The starting design is a 74-residue helical minibinder set against a DDE-type integrase/transposase/recombinase from Flavobacteriaceae, of which the sequence here may be a single domain. Every structure and outcome that follows comes from prediction, and none has been measured.

Target: MTRVKQPLETPKVLNECWSMDFMSDLLTDGRKVRVFNVLDDCNRKAIAIEAGLRYPTRAVMETLENLKQEIGTPKYIRSDNGSEFISKTFVNWCEKNFIEIKYT

Starting design: NYVIEVKLAQKAEMFKVLKEHGGENREEGAKKMLKTMKKDLKKVADKMSKEEKEEFKELLKKAEKEMLEILKEQ

Modelled complex:
Amino acid sequence: MTRVKQPLETPKVLNECWSMDFMSDLLTDGRKVRVFNVLDDCNRKAIAIEAGLRYPTRAVMETLENLKQEIGTPKYIRSDNGSEFISKTFVNWCEKNFIEIKYT
Amino acid sequence: NYVIEVKLAQKAEMFKVLKEHGGENREEGAKKMLKTMKKDLKKVADKMSKEEKEEFKELLKKAEKEMLEILKEQ
């Protein structure tokens, strides 16, 4: 008897590919409100949606570190080439965690 | 529709920031943010069926009420 076929279901794969980006708007006094988004590319589910004033690299790294603790890290991250996503801090964090960055 | 839910959640997060940091002009800021939200979501809604558009309108009305209630809490 040959080896059993796989079921029709595909195994769930955590940490495959995330897409990150920002949205922004302005307060009346000119300060920027930013929303940092992290979505799972497989099903477009939001894994993080977080807002703040200007939302600097430190806040991005805090969000990513929290996700790492809760669900791990992906194999790939897709992002634009915004200053937050080309920063040394972000790039080094990805290297430490064996994440390949795909700039769009 | 997951795209709509994500966009509404994004704006709700912006309203929390507006409440904390908007100061005396936060109501004017809220009107501008709602206007932008409706414009952006209309672009998404253009791809919807007639029935989906009606559900979207109701969802948008509820979300707008909730966001404005956030600003009224003291």
């Amino acid at each position: 008897m040959t080896r059993v076929k796989q079921p029709l279901e595909t195994p769930k794969v955590l940490n495959e590919c995330w897409s990150m980006d920002f949205m922004s708007d302005l307060l009346t006094d000119g300060r920027k409100v930013r929303v940092f988004n992290v979505l799972d590319d497989c099903n477009r589910k939001a894994i993080a949606i977080e807002a703040g004033l200007r939302y600097p690299t430190r806040a991005v790294m805090e969000t990513l570190e929290n996700l790492k603790q809760e669900i791990g890290t992906p194999k790939y991250i897709r992002s634009d080439n915004g200053s937050e996503f080309i920063s040394k801090t972000f790039v080094n964090w990805c290297e430490k965690n064996f994440i390949e960055i795909k700039y769009t | 529709n997951y795209v709509i839910e994500v966009k509404l959640a994004q704006k709700a997060e912006m309203f929390k920031v507006l409440k904390e940091h908007g100061g005396e002009n936060r109501e004017e800021g809220a009107k501008k943010m709602l206007k932008t939200m409706k414009k952006d979501l209309k672009k998404v809604a253009d791809k919807m069926s007639k029935e989906e558009k009606e559900e979207f309108k109701e969802l948008l009305k509820k979300a707008e009420k909730e966001m404005l209630e956030i600003l009224k809490e003291q």

The binder lays its first helix across a largely hydrophobic face of the target's strands. Binder V6 rests on target L39, while binder Q10 packs against target M23, N37 and I49 and hydrogen-bonds to N37. Binder E13 also leans on target I49, and binder M14 covers target M23, S24, D25, V33 and V35. Further along, binder V17 sits among target V33, A51, G52 and L53. Binder H21 touches target L53 and makes a backbone hydrogen bond with target R31, and N25, in the binder loop that follows, meets target T28. Each step makes one or more substitutions in the binder and is compared with the current lead, initially this design.

Step 1 is A9M, and it is predicted to be neutral. In helix 1, the alanine only grazes target I49, whereas the longer methionine packs against it. The added hydrophobic contact makes no appreciable difference here, and the starting design remains the current lead.

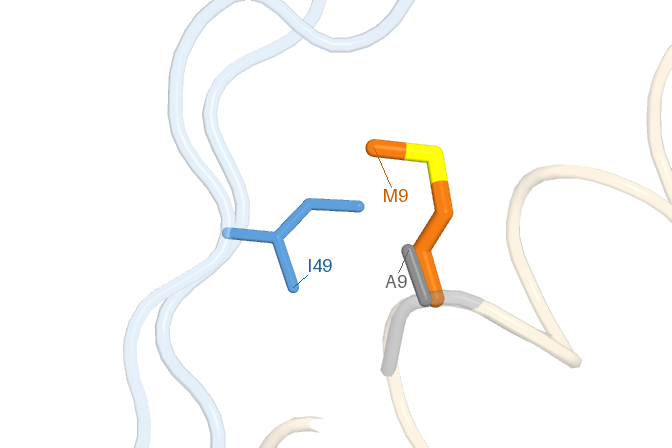
A9M beside target I49, with the old side chain in gray, the new one in orange and target residues in blue. These views use one predicted model apiece and draw its polar contacts as dashes; the text goes by what most predictions agree on, which may be fewer bonds.

Step 2 combines H21S, G29P and M33R, and computed binding goes down. The variant has no reliable placement on the target. In the current lead, binder H21 engages target R31 and L53, while G29 and M33 in helix 2 just brush target T28 and D25, respectively. Serine may be too short to cover L53, and proline may strain the helix, but their effects cannot be separated from that of the arginine. None is kept.

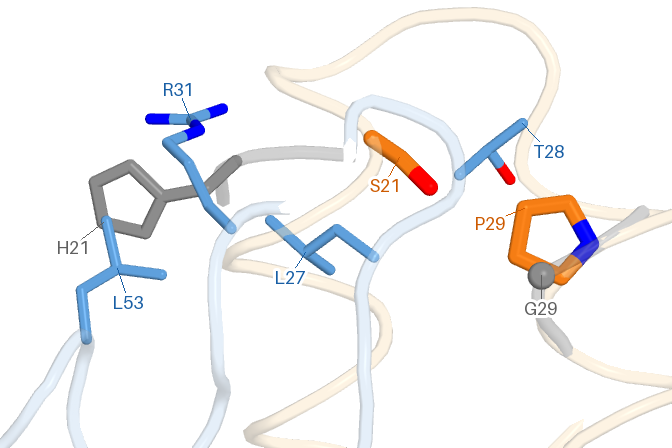
H21S and G29P, laid onto the earlier design's pose, with target L27, T28, R31 and L53.

With E13A in step 3, predicted affinity rises. The glutamate in helix 1 packs on target I49; the alanine touches both I49 and its neighbor E50, although binder M14 loses contact with target M23. A likely reading is that a negative charge sits poorly beside a hydrophobic side chain and another glutamate. Alanine removes that charge and also favors a helix. This variant becomes the current lead.

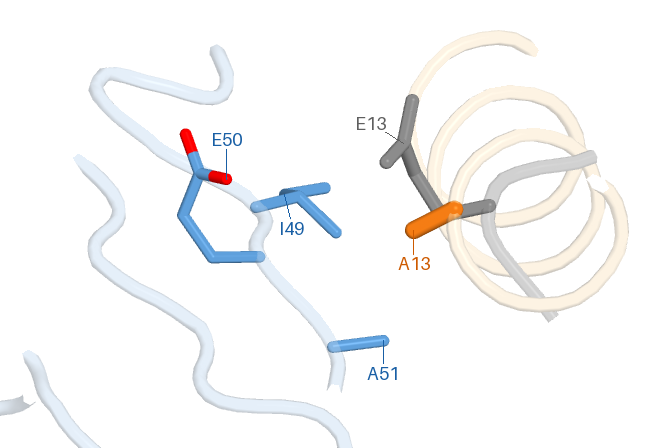
E13A with target I49, E50 and A51.

Step 4 brings Q10F, V17Q and M33Y, and computed binding goes down sharply. No convincing complex is predicted. Phenylalanine cannot make the hydrogen bond from binder Q10 to target N37, and glutamine puts a polar group where binder V17 meets target V33, A51 and L53. Tyrosine adds bulk where binder M33 rests on target L27. Any of these could contribute, and all are dropped.

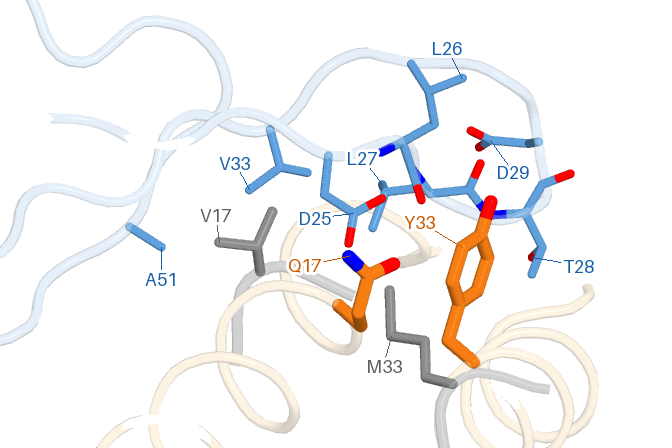
V17Q and M33Y, laid onto the earlier design's pose, near target D25, L27, V33 and A51.

V6Y, Q10F and K11N, all in helix 1, make up step 5 and are predicted to be strongly deleterious. Again the binder's position is uncertain. The residues replaced provide packing on target L39 (V6), the hydrogen bond to target N37 (Q10) and a salt bridge with target D25 (K11). Q10F is shared with the previous step, which makes it a suspect, though it is not tested alone. The current lead stands.

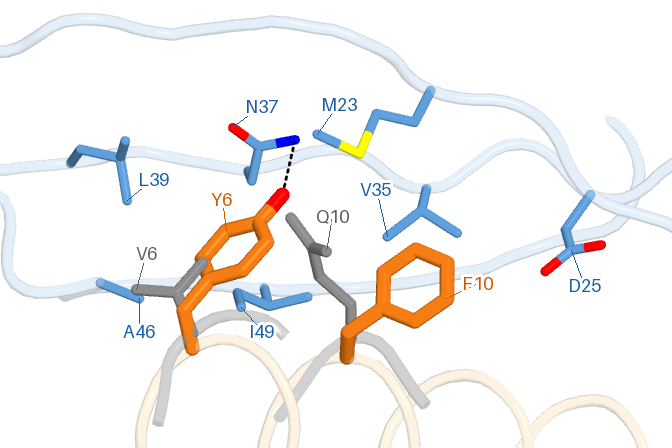
Q10F and V6Y with target M23, V35, N37, L39 and I49.

In step 6, A9M, G29D and E58K go in together, and predicted affinity rises by a wide margin. Binder M9 reaches target A46 as well as I49, which the alanine already touches. In helix 2, where glycine only skims target T28, the aspartate packs on target L27 and T28 and hydrogen-bonds to T28, including its backbone. Position 58, in helix 3, has no lasting contact before or after. Elsewhere, binder Y2 gains packing on target R44, and binder N25 and K32 engage target T28, the lysine through a hydrogen bond.

A carboxylate is a good acceptor for a loop's backbone NH and a threonine hydroxyl, so the aspartate plausibly gives the binder a second anchor. The neutral result for A9M in step 1 fits this reading, but G29D is not isolated. All three substitutions pass into the new current lead.

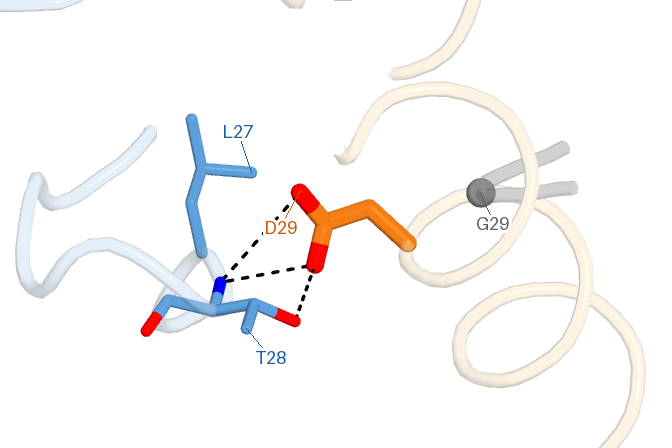
G29D with target L27 and T28.

Step 7 tries V6I, and computed binding goes down. The valine in helix 1 packs on target L39 and I49, while the isoleucine retains only L39. Binder Y2 also loses target N43 and K45. One extra carbon may be enough to shift this end of the helix away from its best fit, and valine stays.

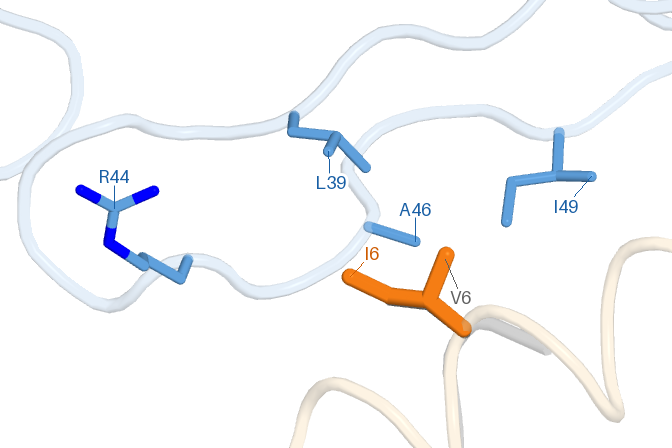
V6I among target L39, R44, A46 and I49.

N25S, in step 8, leaves predicted affinity about where it is. Serine packs on target T28 from the binder's loop, as asparagine does, though the hydrogen bond from binder K32 to T28 disappears. Either small polar residue seems to serve, and the lysine's bond appears dispensable. The current lead keeps N25.

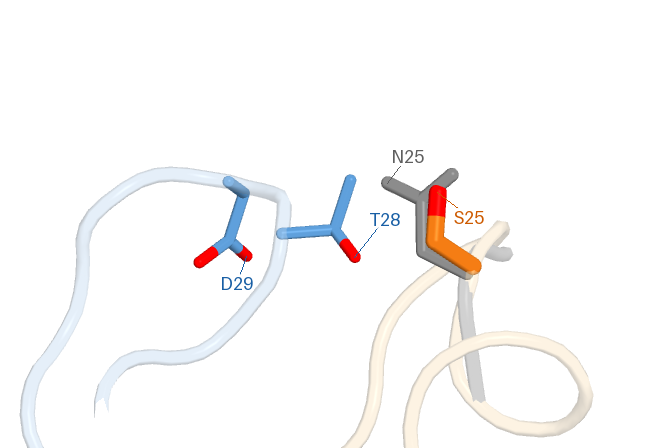
N25S with target T28 and D29.

Step 9 makes V17Y, and predicted affinity falls steeply. The tyrosine touches the same target residues as the valine: V33, A51, G52 and L53. The differences lie further back along helix 1, where binder A13 gains packing on target I49 and E50, but binder V6 loses target L39 and I49 and binder Y2 loses target N43. The ring probably props up the helix and unseats its N-terminal end. It is not kept.

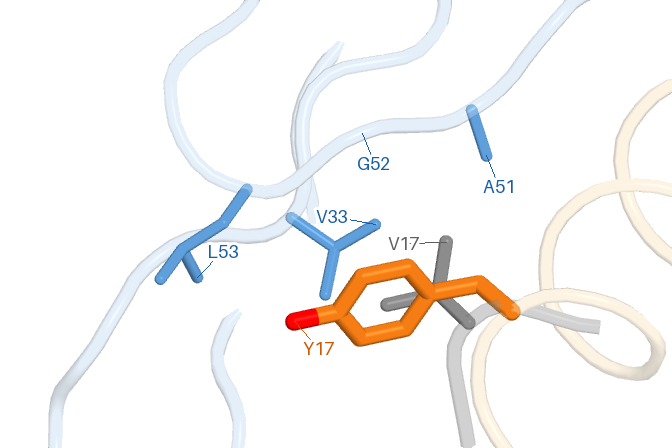
V17Y among target V33, A51, G52 and L53.

For N1S in step 10, computed binding is essentially unchanged. Neither residue makes a steady target contact from the binder's N-terminal tip, so a swap between polar side chains has little to act on. The current lead is retained.

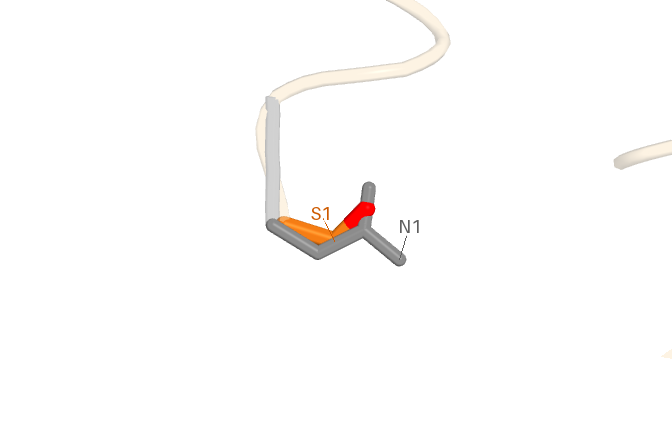
N1S, with no target residue close enough to be drawn.

Step 11 joins Y2W, K32L and M33Y, a set predicted to be highly deleterious. Binder Y2 spans target N43, R44 and K45, but tryptophan holds only R44. Leucine cannot replace the hydrogen bond from binder K32 to target T28. Tyrosine at binder position 33 does more than the loosely placed methionine, packing on target L27 and hydrogen-bonding to the backbone of target L26. Meanwhile binder M14 loses target V33, and binder N25 trades packing on target T28 for a hydrogen bond. The new bonds evidently do not make up for what is disturbed, and the set is discarded.

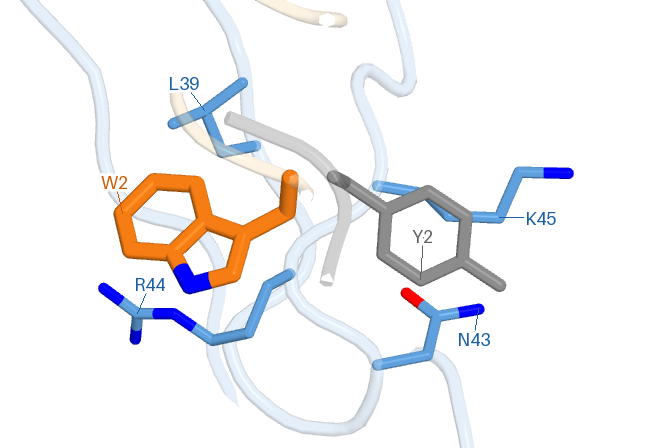
Y2W with target L39, N43, R44 and K45.

Under Q10V, K11L and A13V in step 12, computed binding goes down a long way. Binder V10 still touches target M23 and V35 but gives up I49 and N37, hydrogen bond included. Binder L11 has no steady contact in place of the salt bridge to target D25. Binder V13 packs on target V35, I49 and A51, more than the alanine manages, and binder L18 picks up target L27. Yet binder Y2 loses target N43 and K45, and binder V6 loses target I49. The more hydrophobic helix seems to seat less well, perhaps for want of the glutamine, and the current lead is unchanged.

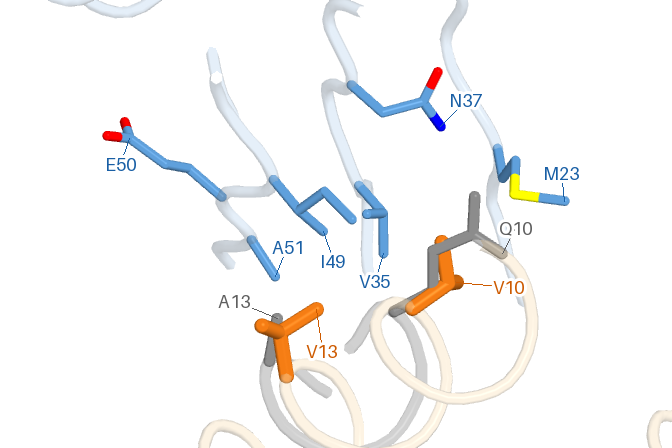
Q10V and A13V with target M23, V35, N37, I49 and A51.

Step 13 carries K11Y, T36S and Q74N and is predicted to be neutral. Binder Y11 exchanges the salt bridge with target D25 for packing on target M23, and binder M14 also lets go of D25. Binder positions 36, in helix 2, and 74, at the C-terminus, make no steady contact in either form. The salt bridge therefore looks replaceable. These substitutions are not carried forward.

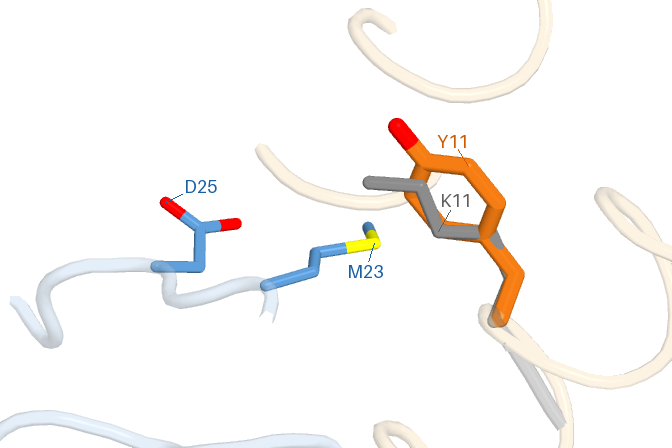
K11Y with target M23 and D25.

I4Y, N25V and D29N follow in step 14, and predicted affinity falls heavily. The variant finds no dependable binding position. Binder I4 has no steady contact to lose, but binder N25 and D29 both hold target T28. Valine removes the polarity of the first, and asparagine removes the charge of the second and makes it a weaker hydrogen-bond acceptor. A loosened grip on that target loop is a reasonable but unproven explanation. None of the three is adopted.

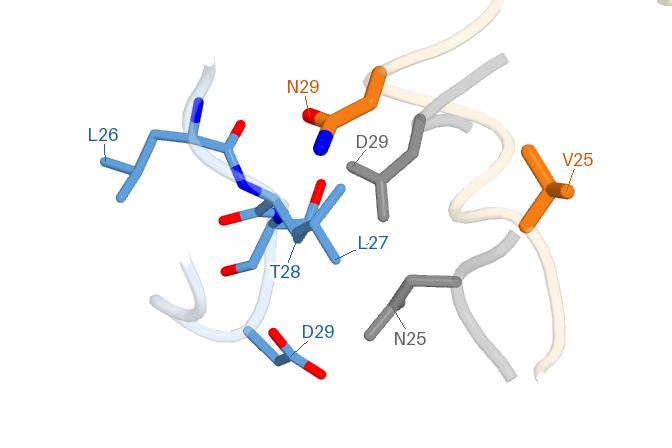
D29N and N25V, laid onto the earlier design's pose, with target L26, L27, T28 and D29.

Step 15 introduces G22H, E28N and D29I, and computed binding goes down markedly. Here too the complex cannot be modelled with confidence. Binder G22 and E28 lie only at the fringe of target R31 and T28, respectively, whereas isoleucine removes the side chain with which binder D29 hydrogen-bonds to target T28. Both variants that replace this aspartate fare badly, which suggests it matters, though each has other substitutions. The current lead stays.

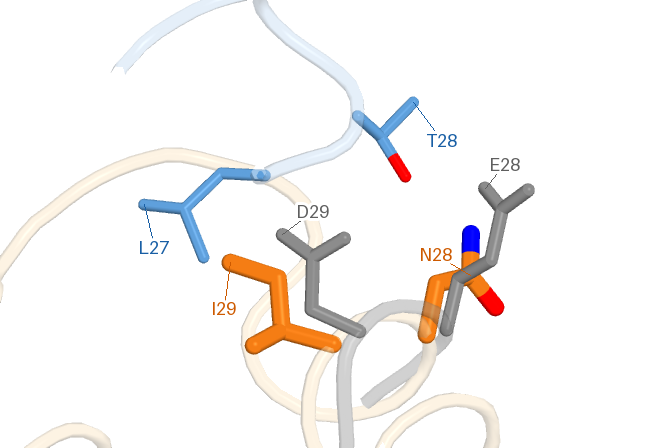
D29I and E28N, laid onto the earlier design's pose, with target L27 and T28.

The combination of N1S, K11Y and E73S in step 16 is predicted to be beneficial. Binder positions 1 and 73, near the chain ends, have no steady target contact before or after. Binder Y11 gives up the salt bridge to target D25, this time without a lasting replacement, and binder M14 loses D25 too. The contacts do not explain the gain, and with N1S and K11Y each appearing earlier in neutral variants, the credit remains unassigned. All three enter the current lead.

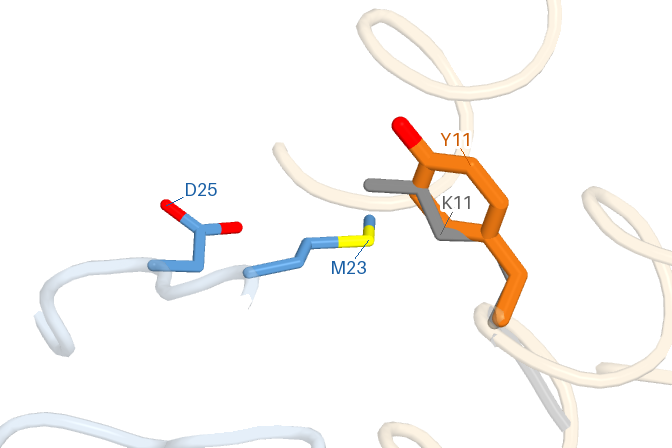
K11Y near target M23 and D25.

Step 17 tests V17F, and predicted affinity falls. Phenylalanine keeps the valine's partners, target V33, A51, G52 and L53. Binder M14 gains target S24 and D25, and binder Y2 gains a hydrogen bond to target R44, but Y2 loses target N43 and K45 and binder V6 loses target I49. The pattern echoes V17Y without the hydroxyl, suggesting that ring bulk itself disturbs the helix. Valine is retained.

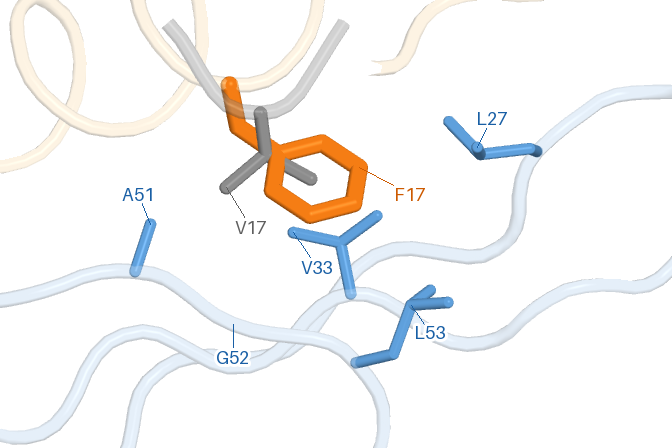
V17F among target L27, V33, A51, G52 and L53.

A12I, in step 18, is predicted to be deleterious. Neither side chain at this helix 1 position makes a steady target contact, so the interface offers no explanation. The β-branched isoleucine may simply suit the helix less well than alanine. It is not kept.

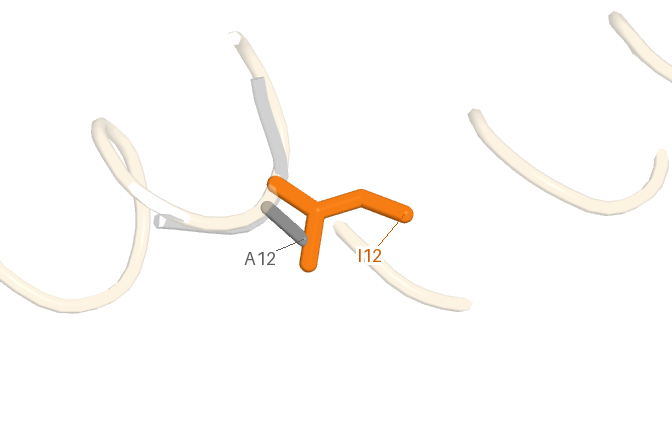
A12I, with no target residue near enough to be drawn.

The best design overall is the one from step 16, which carries N1S, A9M, K11Y, E13A, G29D, E58K and E73S. Its computed binding is far above that of the start, and its interface is predicted with confidence.

Final design: SYVIEVKLMQYAAMFKVLKEHGGENREEDAKKMLKTMKKDLKKVADKMSKEEKEEFKKLLKKAEKEMLEILKSQ

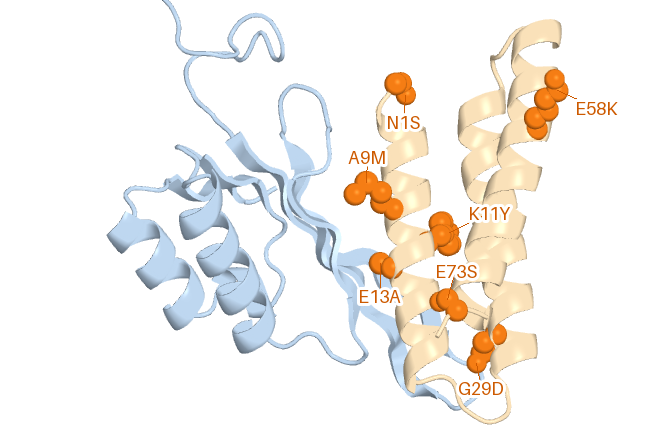
The whole final complex, with the target in pale blue, the binder in pale orange and the side chains that differ from the start as orange spheres.

For this target, the predictions favor a closely seated helix with compact side chains along the hydrophobic strands. Binder V6 fits target L39 and I49, and binder V17 fits target V33, A51, G52 and L53; the larger residues tried alone at either position lower computed binding. At binder position 13, beside target I49 and E50, alanine is preferred to glutamate. Flexible methionines fill out the face, with binder M9 on target A46 and I49 and binder M14 on target M23, V33 and V35. Binder Y2 covers target N43, R44 and K45 at one end of the helix, and binder H21 meets target R31 and L53 at the other.

The favored designs also keep two polar anchors, although the evidence for both comes from combined substitutions. Binder Q10 hydrogen-bonds to target N37, and binder D29 grips the target's T28 loop, with a small polar residue alongside at binder position 25. The salt bridge to target D25 appears optional. The predictions weigh against aromatic rings at binder position 17, extra bulk at position 6, isoleucine at position 12 and, more tentatively, replacing either polar anchor.